Scientist: The target is a bacterial DUF2914 domain-containing protein: MRFLAHSCLFVSLLLFMPGQIMAQEGSLTVAEMSITTRIVRGNPVDSVQCISSSALHELYCFTKIAAPDDGEREIVHVWYRNDEKISRFLLPVRGTSWRTYSKKLITKGMAGDWRVDVLDSDGNLLKSTKFRLN

The starting nanobody, numbered sequentially along its chain, is: QVKLQQSGGGLVQPGGSLRLSCAASESVSDILAIGWYRQAPGNQRELVATILAEDYLYYADSVKGRFTISRDNAKNTVYLQMNNLEPGDTAVYYCNLKVMRDDSGVKSYWGQGTQVTVSS

Here is the predicted structure of the unmutated complex.
């Protein structure tokens, strides 16, 4: 009797819990995301949506991750070309506002429709961005 | 189910060398990271060296210049060459493989551990 009554009441209250409970659920969000040609002092210098593969030797996916606390977490950048998985980058997140990026070397034959997906460590999609490489 | 089999530890004098091996039971796709951790008694497990995507290498500051991580994909094996060993390198060494699974996210596999003891 005691456990049943307490469990029912607290389950209903969980639906109205403040942001503290949201932090305990460990949600990450992507505060900023861009495809950039260069990172300087931890920041992207531009944001590209279409660029020639002959103009570059490397391209970056920048993300600024918002976390609920200072715990260590991980995200994954997954790079796709024409909907085919090309590369996966495991990136640490160490703090409540963390900048990180992945780098892709650009070689001949890499033209196409590209996408980078940002996943949490459970495989949930957090954000996605597309770009064209000519 | 991937299994990691370690070998190559033991007792060595300061200044000596050891090579650790870690063989996966099968070829693994979707590797995010493969590397080595160590744990001394009473301490938390710490990252020693890892191979990441695009063959980027990471080394802990305490082992830079002394340890070298490498892999042989044909043998599904990662190695840790440990040179100029110091008593502070005494620990159980664990290999670790992290993979991305489409339905369950990042999965971590651990070897059984290999004791390394550096003493005179």
């Amino acid at each position: 009797m005691r456990f049943l009554a307490h469990s029912c009441l607290f389950v209903s209250l969980l639906l109205f819990m403040p942001g503290q409970i949201m932090a305990q659920e460990g949600s990450l969000t992507v505060a900023e995301m861009s495809i950039t040609t260069r990172i300087v002092r931890g920041n992207p210098v531009d944001s590209v949506q279409c660029i020639s593969s002959s103009a570059l030797h490397e391209l970056y996916c920048f993300t600024k991750i918002a976390a609920p606390d200072d715990g260590e977490r991980e995200i994954v950048h997954v790079w796709y070309r024409n909907d085919e998985k090309i590369s996966r980058f495991l990136l640490p997140v160490r703090g409540t506002s963390w900048r990180t990026y992945s780098k892709k070397l650009i070689t001949k034959g890499m033209a196409g429709d590209w996408r980078v997906d940002v996943l949490d460590s459970d495989g949930n999609l957090l954000k996605s961005t597309k770009f064209r490489l000519n | 189910q991937v299994k990691l089999q370690q070998s190559g530890g033991g007792l060595v004098q300061p200044g000596g060398s050891l090579r650790l091996s870690c063989a996966a039971s099968e070829s693994v796709s979707d590797i995010l990271a493969i590397g080595w951790y160590r744990q001394a008694p009473g301490n938390q497990r710490e990252l020693v060296a890892t191979i990441l995507a695009e063959d980027y290498l990471y080394y802990a500051d305490s082992v830079k210049g002394r340890f070298t991580i490498s892999r042989d994909n044909a043998k599904n094996t990662v190695y840790l060459q440990m040179n100029n060993l110091e008593p502070g390198d005494t620990a159980v060494y664990y290999c670790n493989l992290k993979v991305m699974r489409d339905d369950s996210g990042v999965k971590s596999y651990w070897g059984q551990g290999t004791q390394v003891t550096v003493s005179s």

Colleague: All structures and binding outcomes here are computational predictions, and none has been measured.

Scientist: Would you keep a variant with S104→R and G105→R in CDR3, or drop it?

Colleague: Drop it; predicted binding suffers. Both positions originally just graze the target's loop around D122. R105 gains a salt bridge to that aspartate, but the binder's D102 loses its own to target K85.

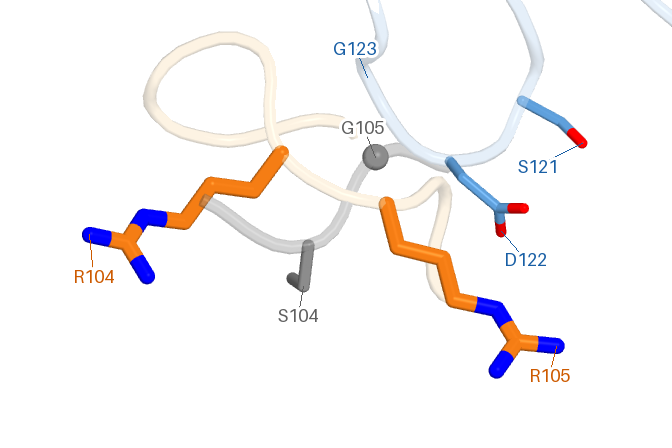
S104→R and G105→R near target S121, D122 and G123, with old side chains gray, new ones orange and target residues blue. Only one of the repeated predictions is pictured each time, with dashes for its possible hydrogen bonds; the description keeps to bonds found in a majority of the models.

Scientist: Is binding enhanced by A53→Q in CDR2 with V106→T in CDR3?

Colleague: No, it's predicted to fall sharply, with no reliable pose. A53 normally rests against target F89, and V106 against target S121. Glutamine may be too bulky, or threonine too polar.

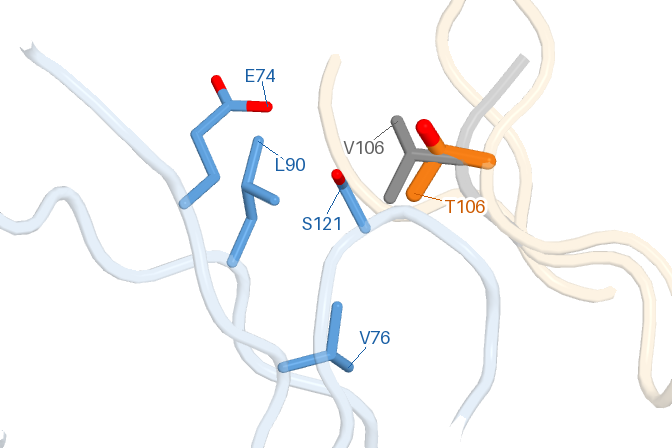
V106→T beside target V76, L90 and S121.

Scientist: Is binding lost with G105→L and V106→T?

Colleague: Yes, predicted binding declines steeply, and the placement is uncertain. The recurrence of threonine casts suspicion on its hydroxyl, though replacing the flexible glycine near target D122 could also strain CDR3.

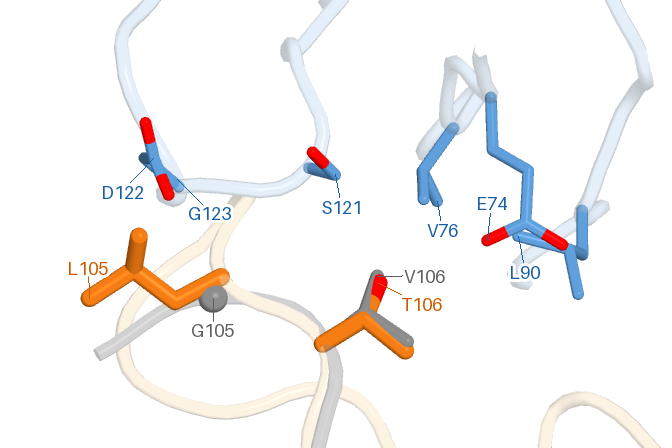
G105→L and V106→T overlaid on the parent's pose, near target V76, S121 and D122.

Scientist: Keep or drop V106→I with S108→D, both in CDR3?

Colleague: Keep it; predicted binding improves, making this the parent sequence. I106 preserves the backbone hydrogen bond to target S121 and also reaches target V76. Position 108 has no lasting contact either way, so added hydrophobic packing is the likelier cause, though neither mutation appears alone.

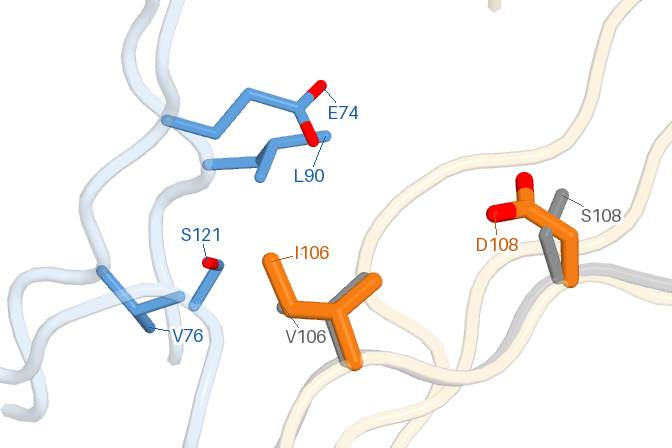
V106→I and S108→D, with target V76, L90 and S121.

Scientist: Do E54→Y in CDR2 and I106→L enhance binding?

Colleague: No, it's greatly diminished in the prediction, which finds no convincing pose. The parent's E54 hydrogen-bonds to target S87, lies against F89 and forms a salt bridge with K104. Tyrosine lacks that charge, while leucine reshapes the side chain facing target V76.

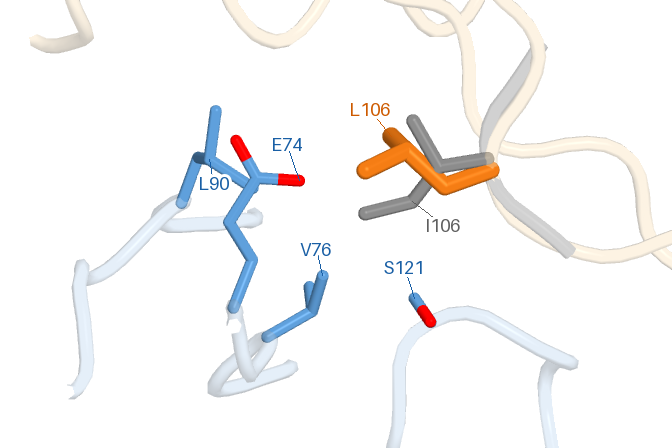
I106→L beside target V76, L90 and S121.

Scientist: Is binding lost with L32→V in CDR1 and G105→A?

Colleague: Yes, predicted binding declines. L32 spans target V76, R88 and L90, but the shorter valine misses V76. The pose shifts and the binder's I106 loses V76 too, which probably outweighs A105's new packing against target D122.

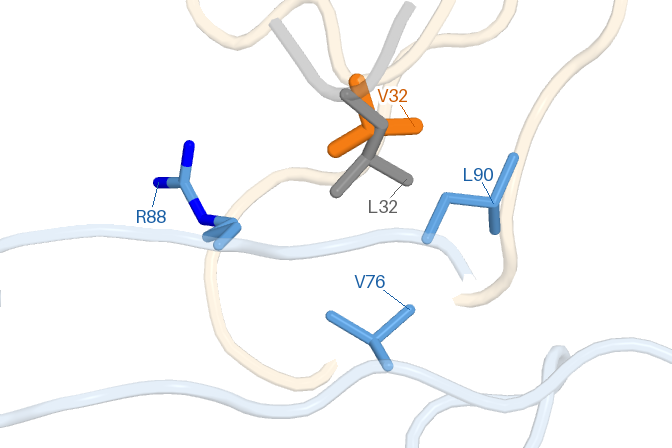
L32→V facing target V76, R88 and L90.

Scientist: Would you keep D30→N with L32→R in CDR1?

Colleague: No; predicted binding suffers badly, and no dependable pose emerges. Asparagine removes the charge behind D30's salt bridge to target R88, while arginine brings a positive charge to a largely hydrophobic spot beside it. Either could be responsible.

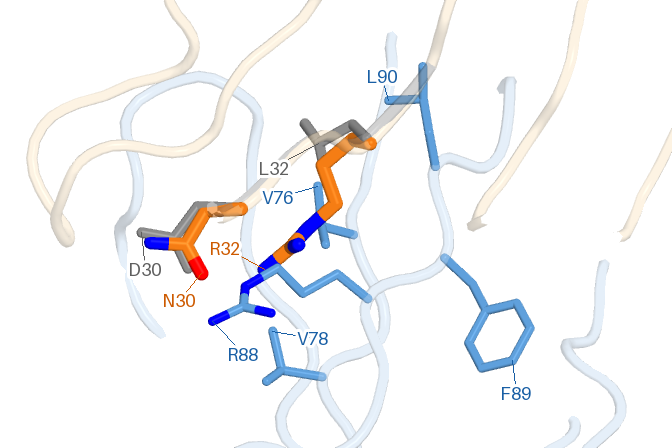
D30→N and L32→R overlaid on the parent's pose, near target V76, R88 and L90.

Scientist: Is binding enhanced by M100→L and S104→T in CDR3?

Colleague: Yes, it's predicted to be stronger, so this becomes the parent sequence. In the previous parent, M100 packs only against target V76; with a shift in pose, L100 covers V76, R88 and L119. T104 skims target S121 and D122 just as serine does, so leucine's fit is the more plausible explanation.

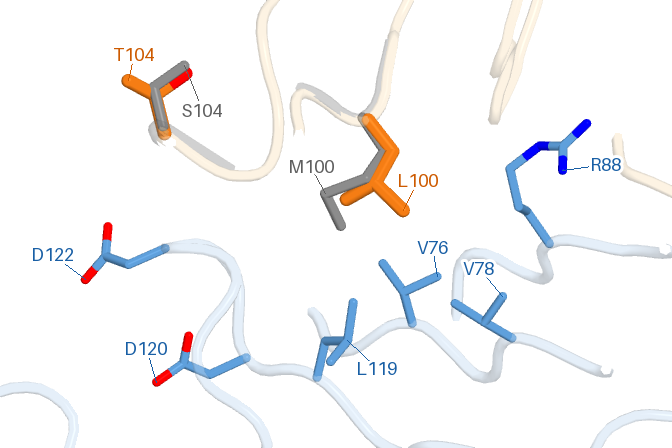
M100→L and S104→T near target V76, R88, L119 and D122.

Scientist: Is binding lost with Y56→K in CDR2 and I106→L?

Colleague: Yes, predicted binding drops heavily, and the contacts don't explain why. L106 retains isoleucine's contacts and adds target L90, while position 56 loses only a glancing touch with target K103. Repulsion between the lysines is possible, but both variants with L106 fare badly.

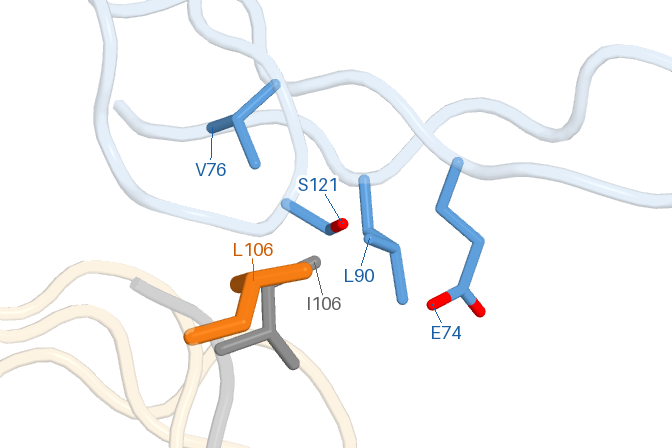
I106→L near target V76, L90 and S121.

Scientist: Keep or drop E54→F with L100→M?

Colleague: Drop it; predicted binding is far weaker, without a trustworthy pose. Phenylalanine can neither pair with target K104 nor offer a side-chain hydrogen bond to S87, and methionine undoes the leucine packed against V76, R88 and L119.

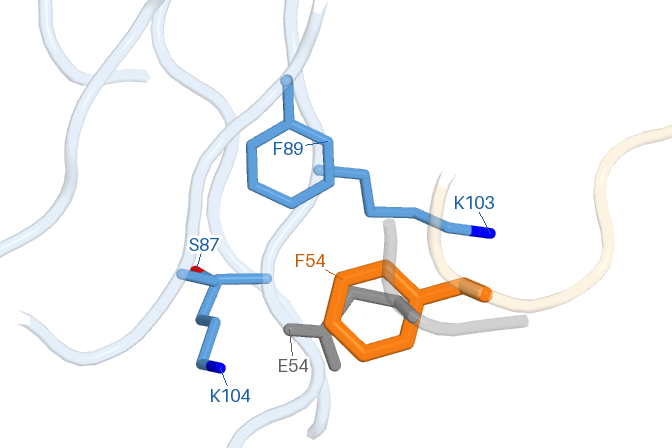
E54→F beside target S87, F89 and K104.

Scientist: Do Y58→E in CDR2 and D103→G in CDR3 enhance binding?

Colleague: No, predicted binding is essentially unaltered, and the parent stays. Neither original residue holds a steady contact, and the only addition is G103 brushing target D122.

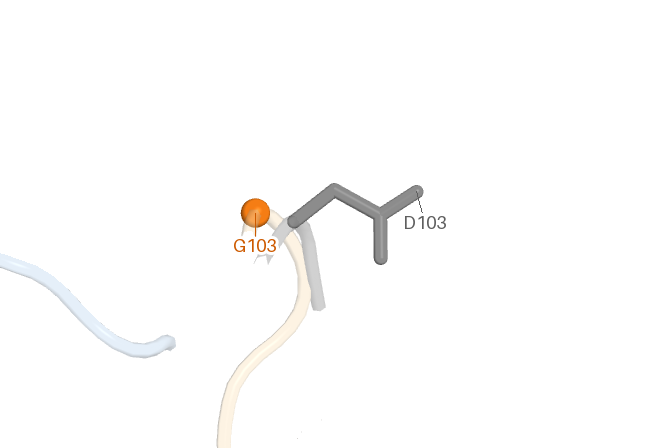
D103→G, with no target residue close enough to draw.

Scientist: Is binding lost with L32→Y and A33→F in CDR1?

Colleague: Yes, the predicted loss is large, with no settled pose. L32 already sits against target V76, R88 and L90, with A33 at the edge of L90. Two aromatic rings may overcrowd that space.

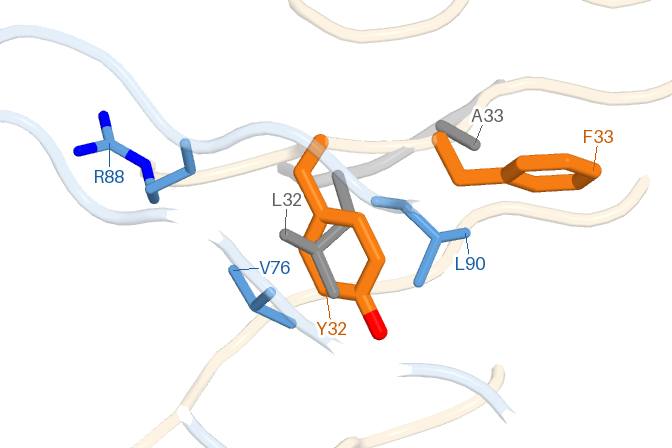
L32→Y and A33→F overlaid on the parent's pose, near target V76, R88 and L90.

Scientist: Would you keep Y56→D with K98→P in CDR3?

Colleague: No; predicted binding suffers severely, and the pose is unresolved. Y56 hardly reaches target K103, whereas K98 leans on target L90. Proline could remove that packing and distort the base of CDR3, though aspartate may contribute.

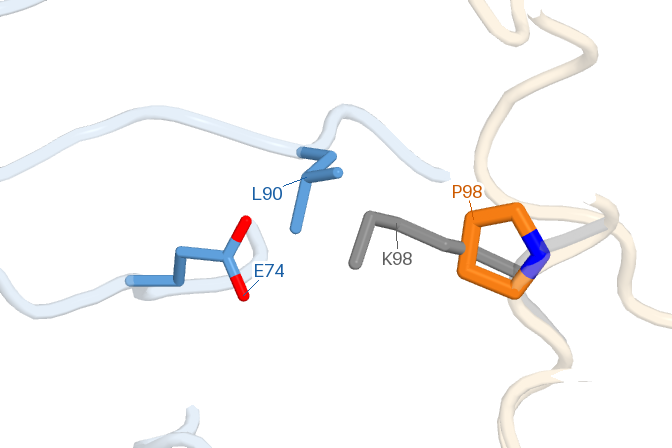
K98→P overlaid on the parent's pose, near target E74 and L90.

Scientist: Is binding enhanced by Y56→L with D102→S in CDR3?

Colleague: No, it's predicted to be about the same, so the parent stands. The light touch on target K103 and the salt bridge to target K85 both disappear, suggesting neither is essential. The lost K85 bridge therefore probably doesn't explain the double-arginine variant's decline.

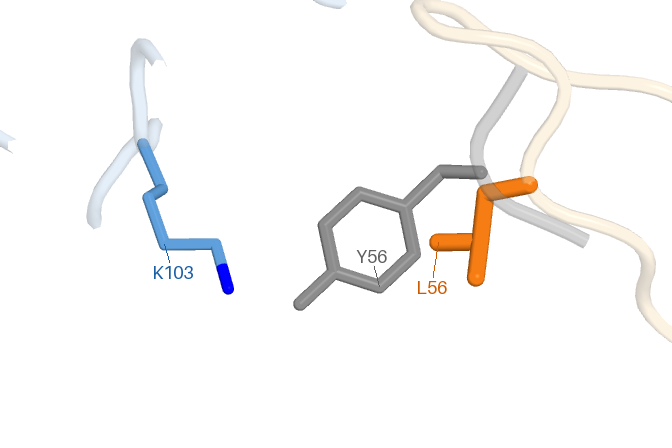
Y56→L near target K103.

Scientist: Is binding lost with A33→K and A53→G?

Colleague: Yes, predicted binding declines. K33 makes fuller contact with target L90, but G53 lacks the methyl that meets target F89. The binder's E54 also loses its hydrogen bond, packing and salt bridge, so alanine may help hold CDR2 in place.

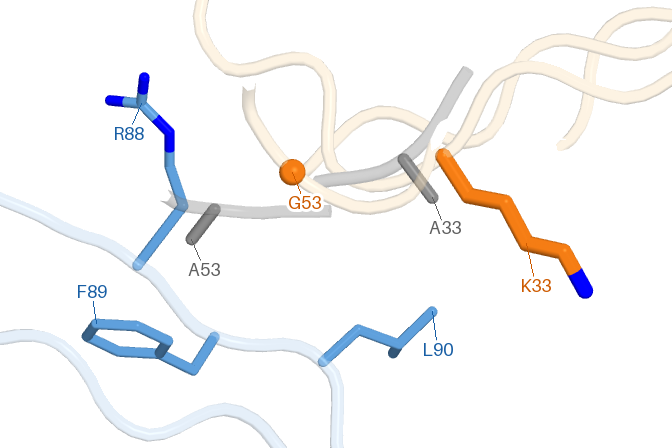
A33→K and A53→G near target R88, F89 and L90.

Scientist: Keep or drop L32→Q with E54→F?

Colleague: Drop it; predicted binding is much poorer, with no credible pose. Glutamine puts a polar group against target V76 and L90, and phenylalanine again removes the charge facing target K104.

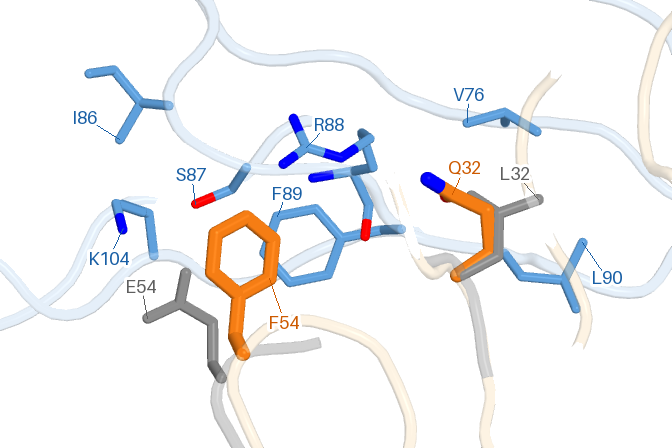
L32→Q and E54→F overlaid on the parent's pose, near target V76, S87, L90 and K104.

Scientist: Is binding enhanced by I31→V and L32→S in CDR1?

Colleague: No, it's strongly diminished in the prediction, and the pose is indeterminate. I31 has no persistent target contact, so the likelier cause is small, polar serine replacing leucine against target V76, R88 and L90.

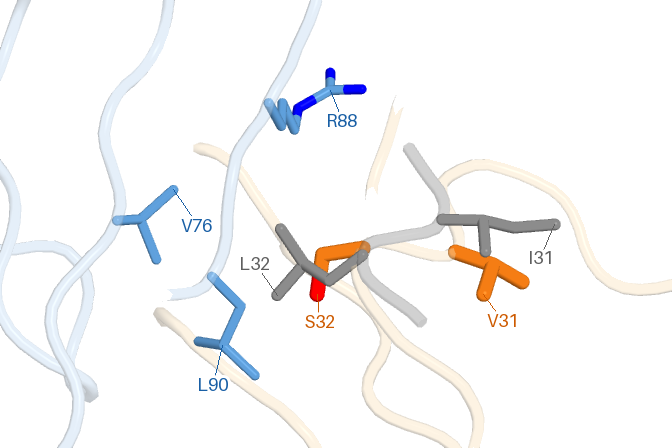
I31→V and L32→S near target V76, R88 and L90.

Scientist: Which design comes out best overall?

Colleague: The one carrying M100→L, S104→T, V106→I and S108→D. Its predicted binding is far better than the starting nanobody's, with moderate confidence in the interface: QVKLQQSGGGLVQPGGSLRLSCAASESVSDILAIGWYRQAPGNQRELVATILAEDYLYYADSVKGRFTISRDNAKNTVYLQMNNLEPGDTAVYYCNLKVLRDDTGIKDYWGQGTQVTVSS

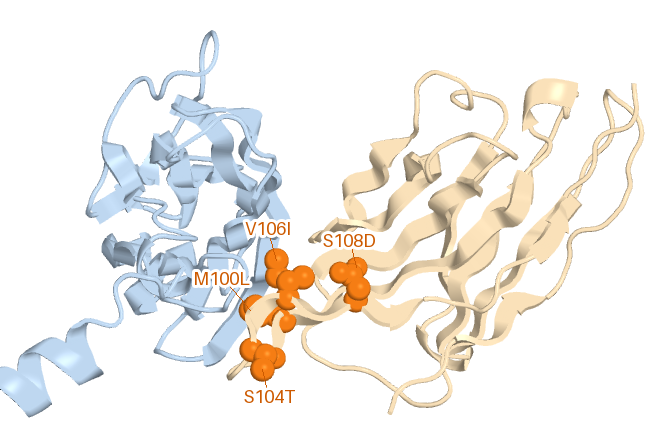
The final complex, with the target pale blue, the binder pale orange and the changed side chains as orange spheres.

Scientist: What does this target want from a binder?

Colleague: The predictions favor branched hydrophobic side chains converging on target V76: the binder's L32, L100 and I106, which also cover target R88, L90, L119 and S121. I106 adds a backbone hydrogen bond to S121, and the binder's K98 rests on L90. Around that core, they favor acidic D30 and E54 facing target R88 and K104, and a small A53 against target F89. Binder positions 56, 58, 102 and 103 tolerate some change.

The mutations always come in pairs, so individual effects are inferred. Still, the predictions argue against shorter, aromatic or polar residues at binder position 32, aromatics at 54, glycine or glutamine at 53, proline at 98, threonine or leucine at 106, and replacing G105.